# Antibody variants against a DUF4314 domain-containing protein

## The starting interface

The starting design was an antibody Fv that sat across several strands and loops of a DUF4314 domain-containing protein from the Terrabacteria group. All structures and binding effects described here, however plausible, were computed rather than measured.

Target sequence: MEPFDLNAIEVNVEMDQNDSPVHIVWNDGRVFNIVSRGAVVPCPSKTGPELATVRDVFIAVGHGKTTRRSLICDNGIWSIVSVKK

Starting design: VH: QVQLVQSGAEVKKPGASVKVSCKASGYTFTDYYIHWVRQAPGQGLEWVGWIYPDDGGTFYAQKFRGRVTMTRDTSISTAYMELSRLRSDDTAVYYCARYDAEDPERRTGFDPWGRGTLVTVSS VL: QAVLTQPPSVSGAPGQRVTISCTGSSSNIGRDTYVHWYQQLPGTAPKLLIYENNKRPSGVPDRFSGSKSGTSASLAITGLQAEDEADYYCQSFDRSIREVVFGGGTQLTVL

Binder residues carry the prefix H: (heavy chain) or L: (light chain), and target residues carry none. Numbering is sequential along each chain.

Both chains converged on the target segment from Trp26 to Phe32. H:Tyr99 lay against Asp28 and Arg30, H:Pro104 against Trp26, Phe32 and Val61, and several light-chain residues against Asn27. Light-chain arginines paired with Glu10 and Glu14, while CDR-H1 reached His63. Each step was compared with the reference, the best design up to that point.

## CDR-L1, CDR-H3 and CDR-L3

The first substitution, L:Thr33 to Asn, pushed predicted binding downward. The threonine had rested against Asn27, and the asparagine could not be placed reliably. A compact, branched side chain may fit better there, but the cause remained uncertain.

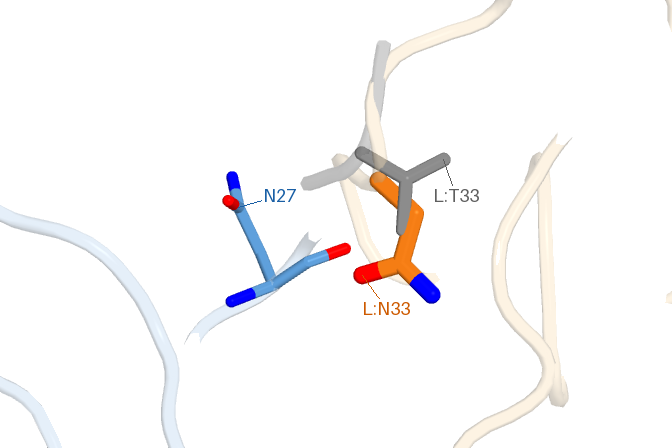
L:Thr33 to Asn beside Asn27, with the old side chain in gray, the new one in orange and the target in blue. These views use one predicted model apiece and draw its polar contacts as dashes; a bond that most other predictions lack is treated as absent in the text.

For L:Asp32 to Asn, the predicted outcome was essentially no change in affinity. The neutral amide kept the backbone hydrogen bond to Asn27 and lay against Ile9 and Glu10, while both this position and L:Arg95 lost hydrogen bonds to the Glu10 backbone. The added packing may have offset those losses.

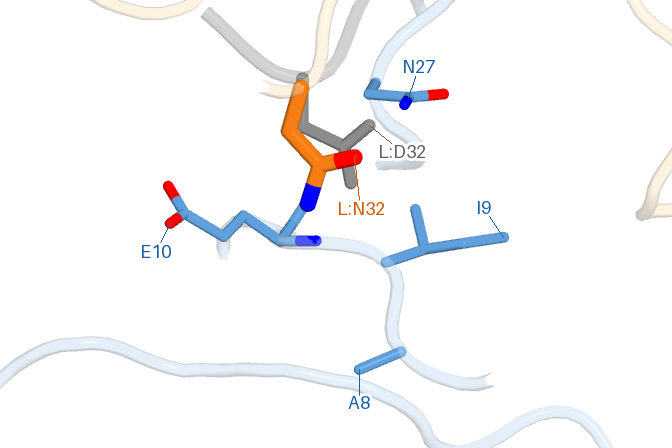
L:Asp32 to Asn, with Ala8, Ile9, Glu10 and Asn27.

When H:Glu105 to Phe was modeled, the complex was destabilized. The glutamate had hydrogen-bonded to the Val83 backbone, which a phenyl ring cannot do in the same way. That loss was a plausible cause, although the ring's position was unresolved.

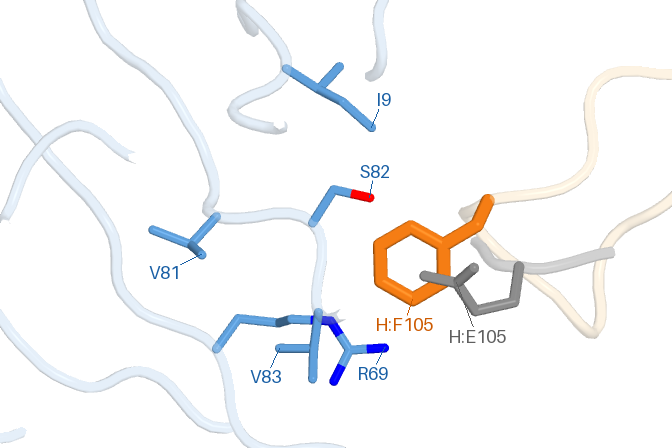
H:Glu105 to Phe, with Ile9, Arg69, Ser82 and Val83.

After H:Asp103 to Leu, the computed affinity was about the same. Both residues bonded to Arg30 through their backbone, which probably explained the tolerance for such a different side chain. Elsewhere, H:Asp31 lost its packing against His63.

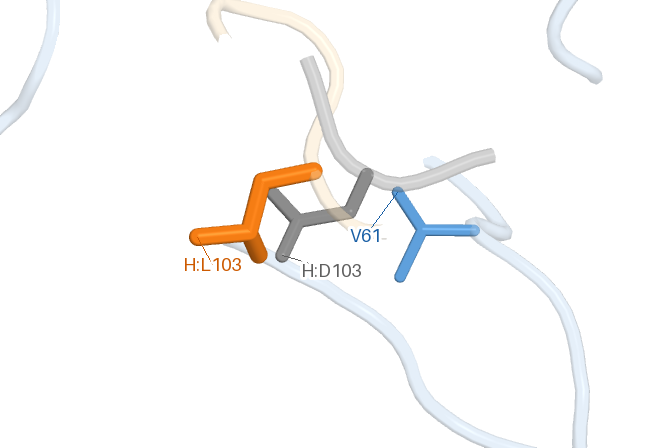
H:Asp103 to Leu near Val61.

The L:Arg95 to Ser variant was predicted to perform on par with the reference. Arginine had formed a salt bridge with Glu10, packed against Glu10 and Val11, and hydrogen-bonded to their backbones and to Asn12. Serine offered only a backbone bond to Asn12, and H:Asp31 again lost its His63 packing. A new salt bridge from H:Glu102 to Lys65 and a bond from L:Thr33 to the Asn27 backbone may have compensated.

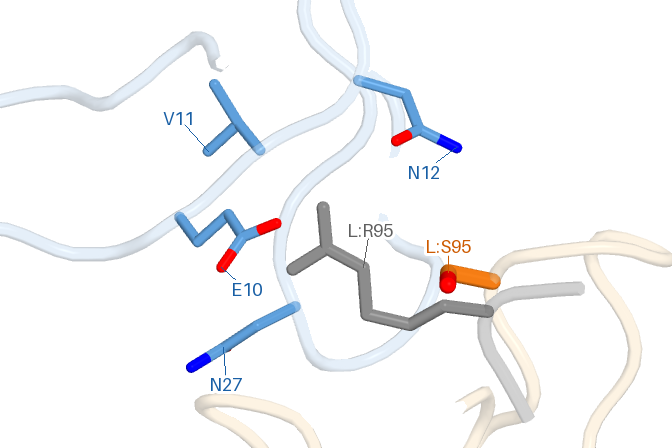
L:Arg95 to Ser, with Glu10, Val11, Asn12 and Asn27.

With L:Phe93 to Leu applied, predicted binding went down. The ring had covered Asn27, Asp28 and Gly29, whereas leucine had no well-defined placement. A broad, flat face probably suits this turn better than a smaller aliphatic group. The starting design remained the reference.

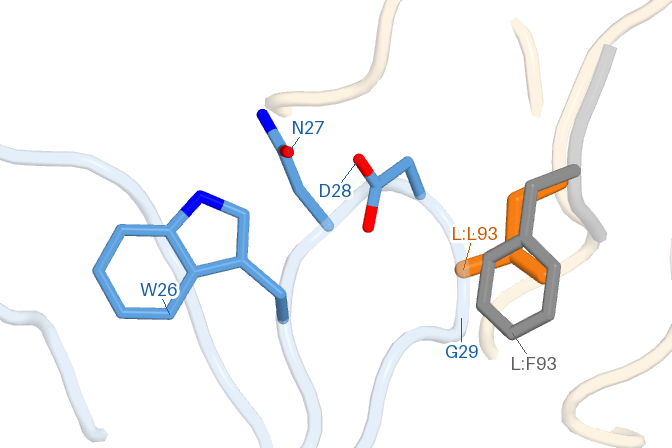
L:Phe93 to Leu, with Trp26, Asn27, Asp28 and Gly29.

## Heavy-chain loops near Arg69 and His63

H:Glu105 to Asp moved predicted binding upward. Shortening the side chain by one methylene exchanged the bond to the Val83 backbone for a salt bridge with Arg69 and a hydrogen bond to Ser82. The same charge thus appeared better positioned on a shorter stem. In the light chain, L:Asp32 gained packing against Glu10 and L:Arg95 lost its bond to that residue's backbone. This variant became the reference.

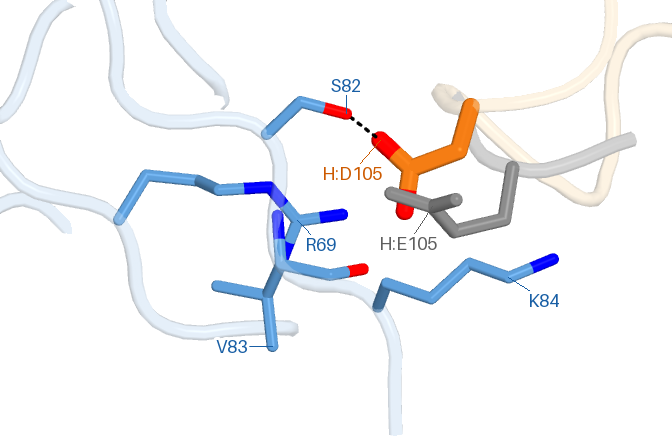
H:Glu105 to Asp, with Arg69, Ser82, Val83 and Lys84.

For H:Asp31 to Gly, the prediction was a gain of affinity. The aspartate had hydrogen-bonded to His63, which glycine only grazed. However, H:Thr28 and H:Glu102 now packed against that histidine, and H:Glu102 also hydrogen-bonded to it. Removing one side chain may have let its neighbors approach more closely. The substitution was carried forward.

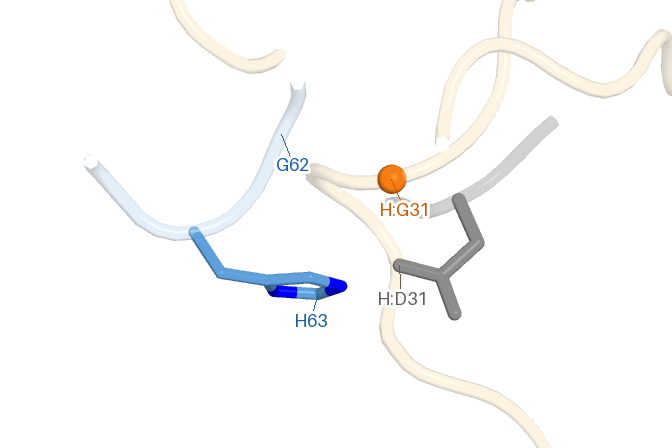
H:Asp31 to Gly beside Gly62 and His63.

Modeling H:Pro104 to Gln gave a less stable complex. Proline had nestled against Trp26, Phe32 and Val61, with backbone hydrogen bonds to Trp26 and Arg30. Of these contacts, glutamine kept only the Trp26 packing, adding contact with Val83 and a bond to Ser82. Heavy-chain contacts with His63 and Arg30 also rearranged. The rigid, nonpolar ring probably both suited the hydrophobic patch and held the loop in shape.

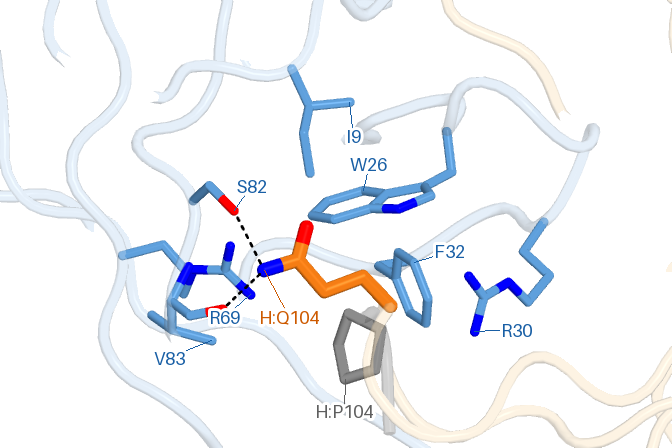
H:Pro104 to Gln, with Trp26, Arg30, Phe32, Ser82 and Val83.

After H:Glu102 to Val, the expected affinity was roughly unchanged. Valine still lay against His63 but could not keep the glutamate's hydrogen bond to it. A new bond between the backbones of H:Ala101 and Gly62 may have balanced the loss. The reference retained glutamate.

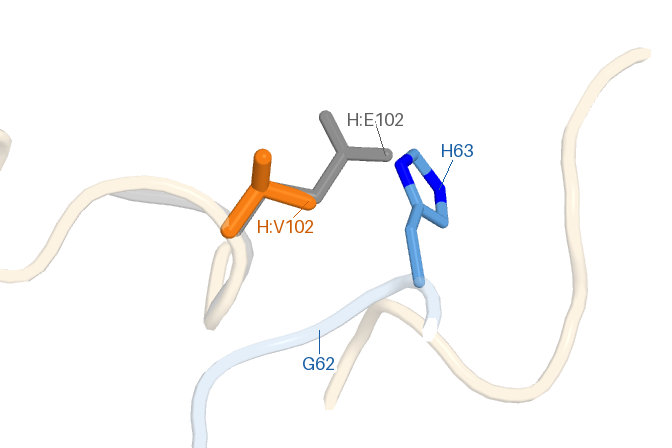
H:Glu102 to Val beside Gly62 and His63.

The H:Glu102 to Thr variant was predicted to outperform the reference, and replaced it. Like valine, threonine packed against His63 without a hydrogen bond and allowed H:Ala101 to pair with Gly62, so those features alone did not explain the gain. This step also added a backbone bond from H:Thr30 to His63 and packing of H:Pro104 against Thr67. A small, branched but polar residue may have seated the loops more favorably.

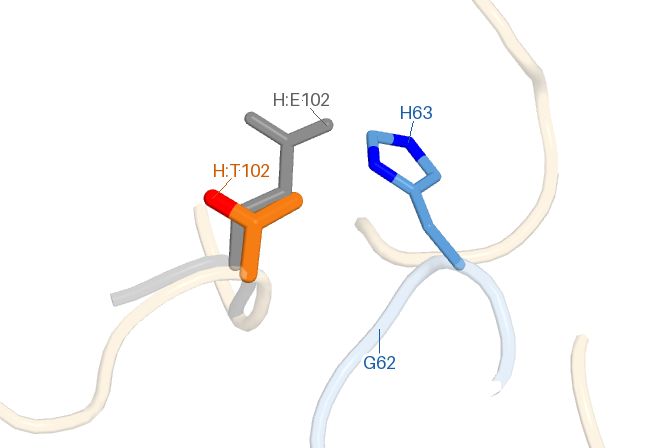
H:Glu102 to Thr beside Gly62 and His63.

## Glu10 and the segment from Asn27 to Val31

With L:Arg31 to His in place, predicted binding stayed flat. The salt bridge with Glu10 disappeared, and histidine made no lasting target contact. An unfavorable approach of H:Arg107 to Arg30 also disappeared. Either the effects canceled or the bridge had contributed little.

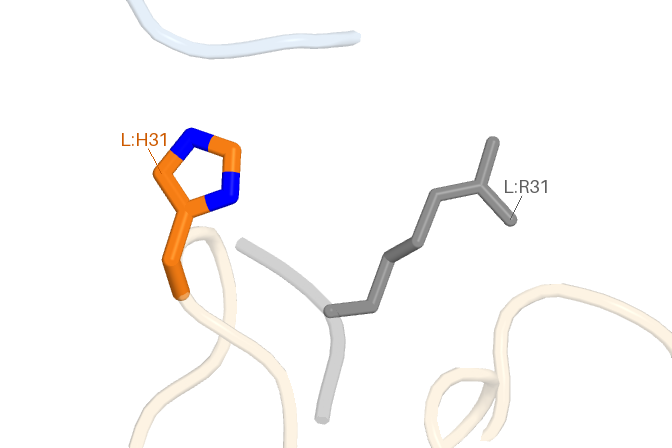
L:Arg31 to His, with the old binder laid onto the new pose and no target residue near enough to draw.

H:Arg107 to Asn left predicted binding basically where it was. Asparagine removed the positive charge beside Arg30 and hydrogen-bonded to Asn27 and Asp28. H:Asp105 gained contacts with Ser82 and Val83, and L:Asp32 with Ile9, while H:Thr30 lost its bond to His63. The contacts did not explain why these mostly favorable changes brought no gain, and the substitution was not kept.

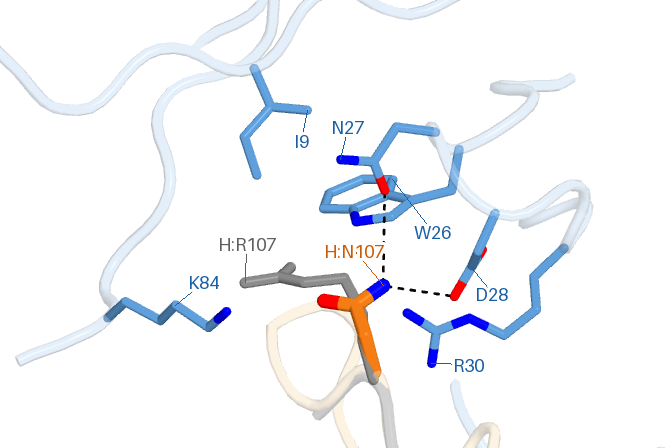
H:Arg107 to Asn, with Trp26, Asn27, Asp28 and Arg30.

For H:Tyr99 to His, the predicted outcome was a large loss of affinity. Histidine still lay against Asp28 and Arg30 but lacked the hydrogen bond to Asp28, and a new salt bridge from H:Asp103 to Arg69 did not rescue the variant. The shorter side chain probably could not reach the partner of the tyrosine hydroxyl.

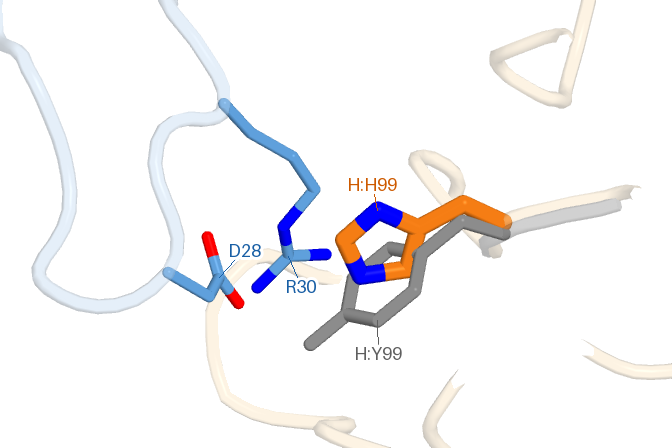
H:Tyr99 to His, with Asp28 and Arg30.

When H:Trp50 to Gln was modeled, the stability of the complex was largely unaffected. Packing against Val31 gave way to a hydrogen bond with the Gly29 backbone. H:Tyr52 gained a bond to the Gly62 backbone, H:Thr30 lost its bond to His63, and L:Arg95 replaced L:Tyr34 against Asn27. These exchanges apparently balanced, and the reference stood.

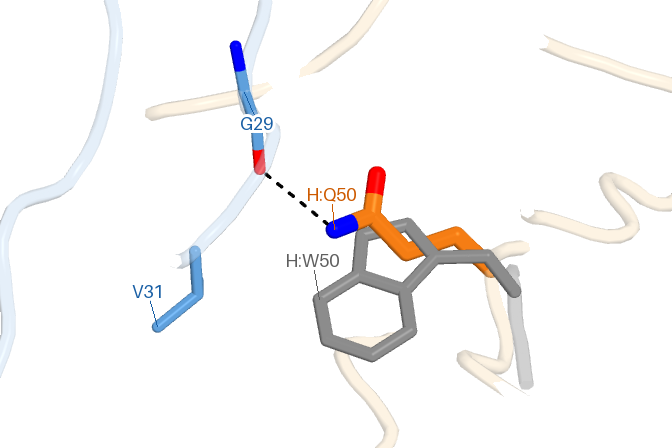
H:Trp50 to Gln, with Gly29 and Val31.

## The whole interface

The best design of the series combined H:Glu105 to Asp, H:Asp31 to Gly and H:Glu102 to Thr. Its predicted binding was far better than that of the start, and its interface was modeled with moderate confidence.

Final design: VH: QVQLVQSGAEVKKPGASVKVSCKASGYTFTGYYIHWVRQAPGQGLEWVGWIYPDDGGTFYAQKFRGRVTMTRDTSISTAYMELSRLRSDDTAVYYCARYDATDPDRRTGFDPWGRGTLVTVSS VL: QAVLTQPPSVSGAPGQRVTISCTGSSSNIGRDTYVHWYQQLPGTAPKLLIYENNKRPSGVPDRFSGSKSGTSASLAITGLQAEDEADYYCQSFDRSIREVVFGGGTQLTVL

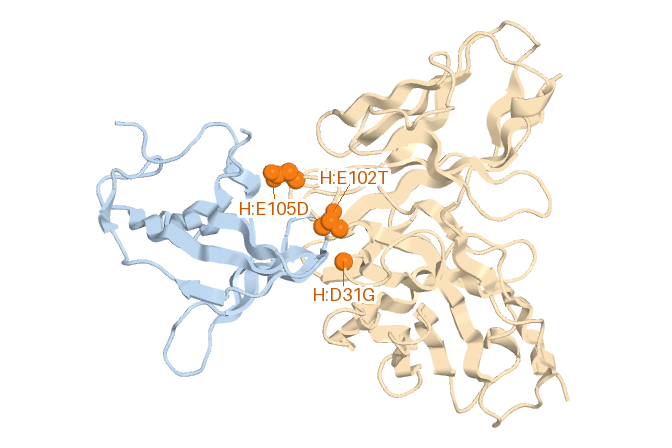
The final complex, with the target in pale blue, the binder in pale orange and side chains that differ from the start as orange spheres.

At the center of the site, the predictions favored a tyrosine at H:99 bonded to Asp28, a proline at H:104 against the Trp26 hydrophobic patch and, with less structural certainty, L:Phe93 and L:Thr33 around Asn27. Around this core they preferred short side chains: an aspartate at H:105 for Arg69 and Ser82, and glycine at H:31 with threonine at H:102 near His63.

The substitutions tried at H:50, H:103, H:107, L:31, L:32 and L:95 were tolerated individually, even where a salt bridge was lost. The predictions argued against phenylalanine at H:105, glutamine at H:104, leucine at L:93, asparagine at L:33 and, most strongly, histidine at H:99.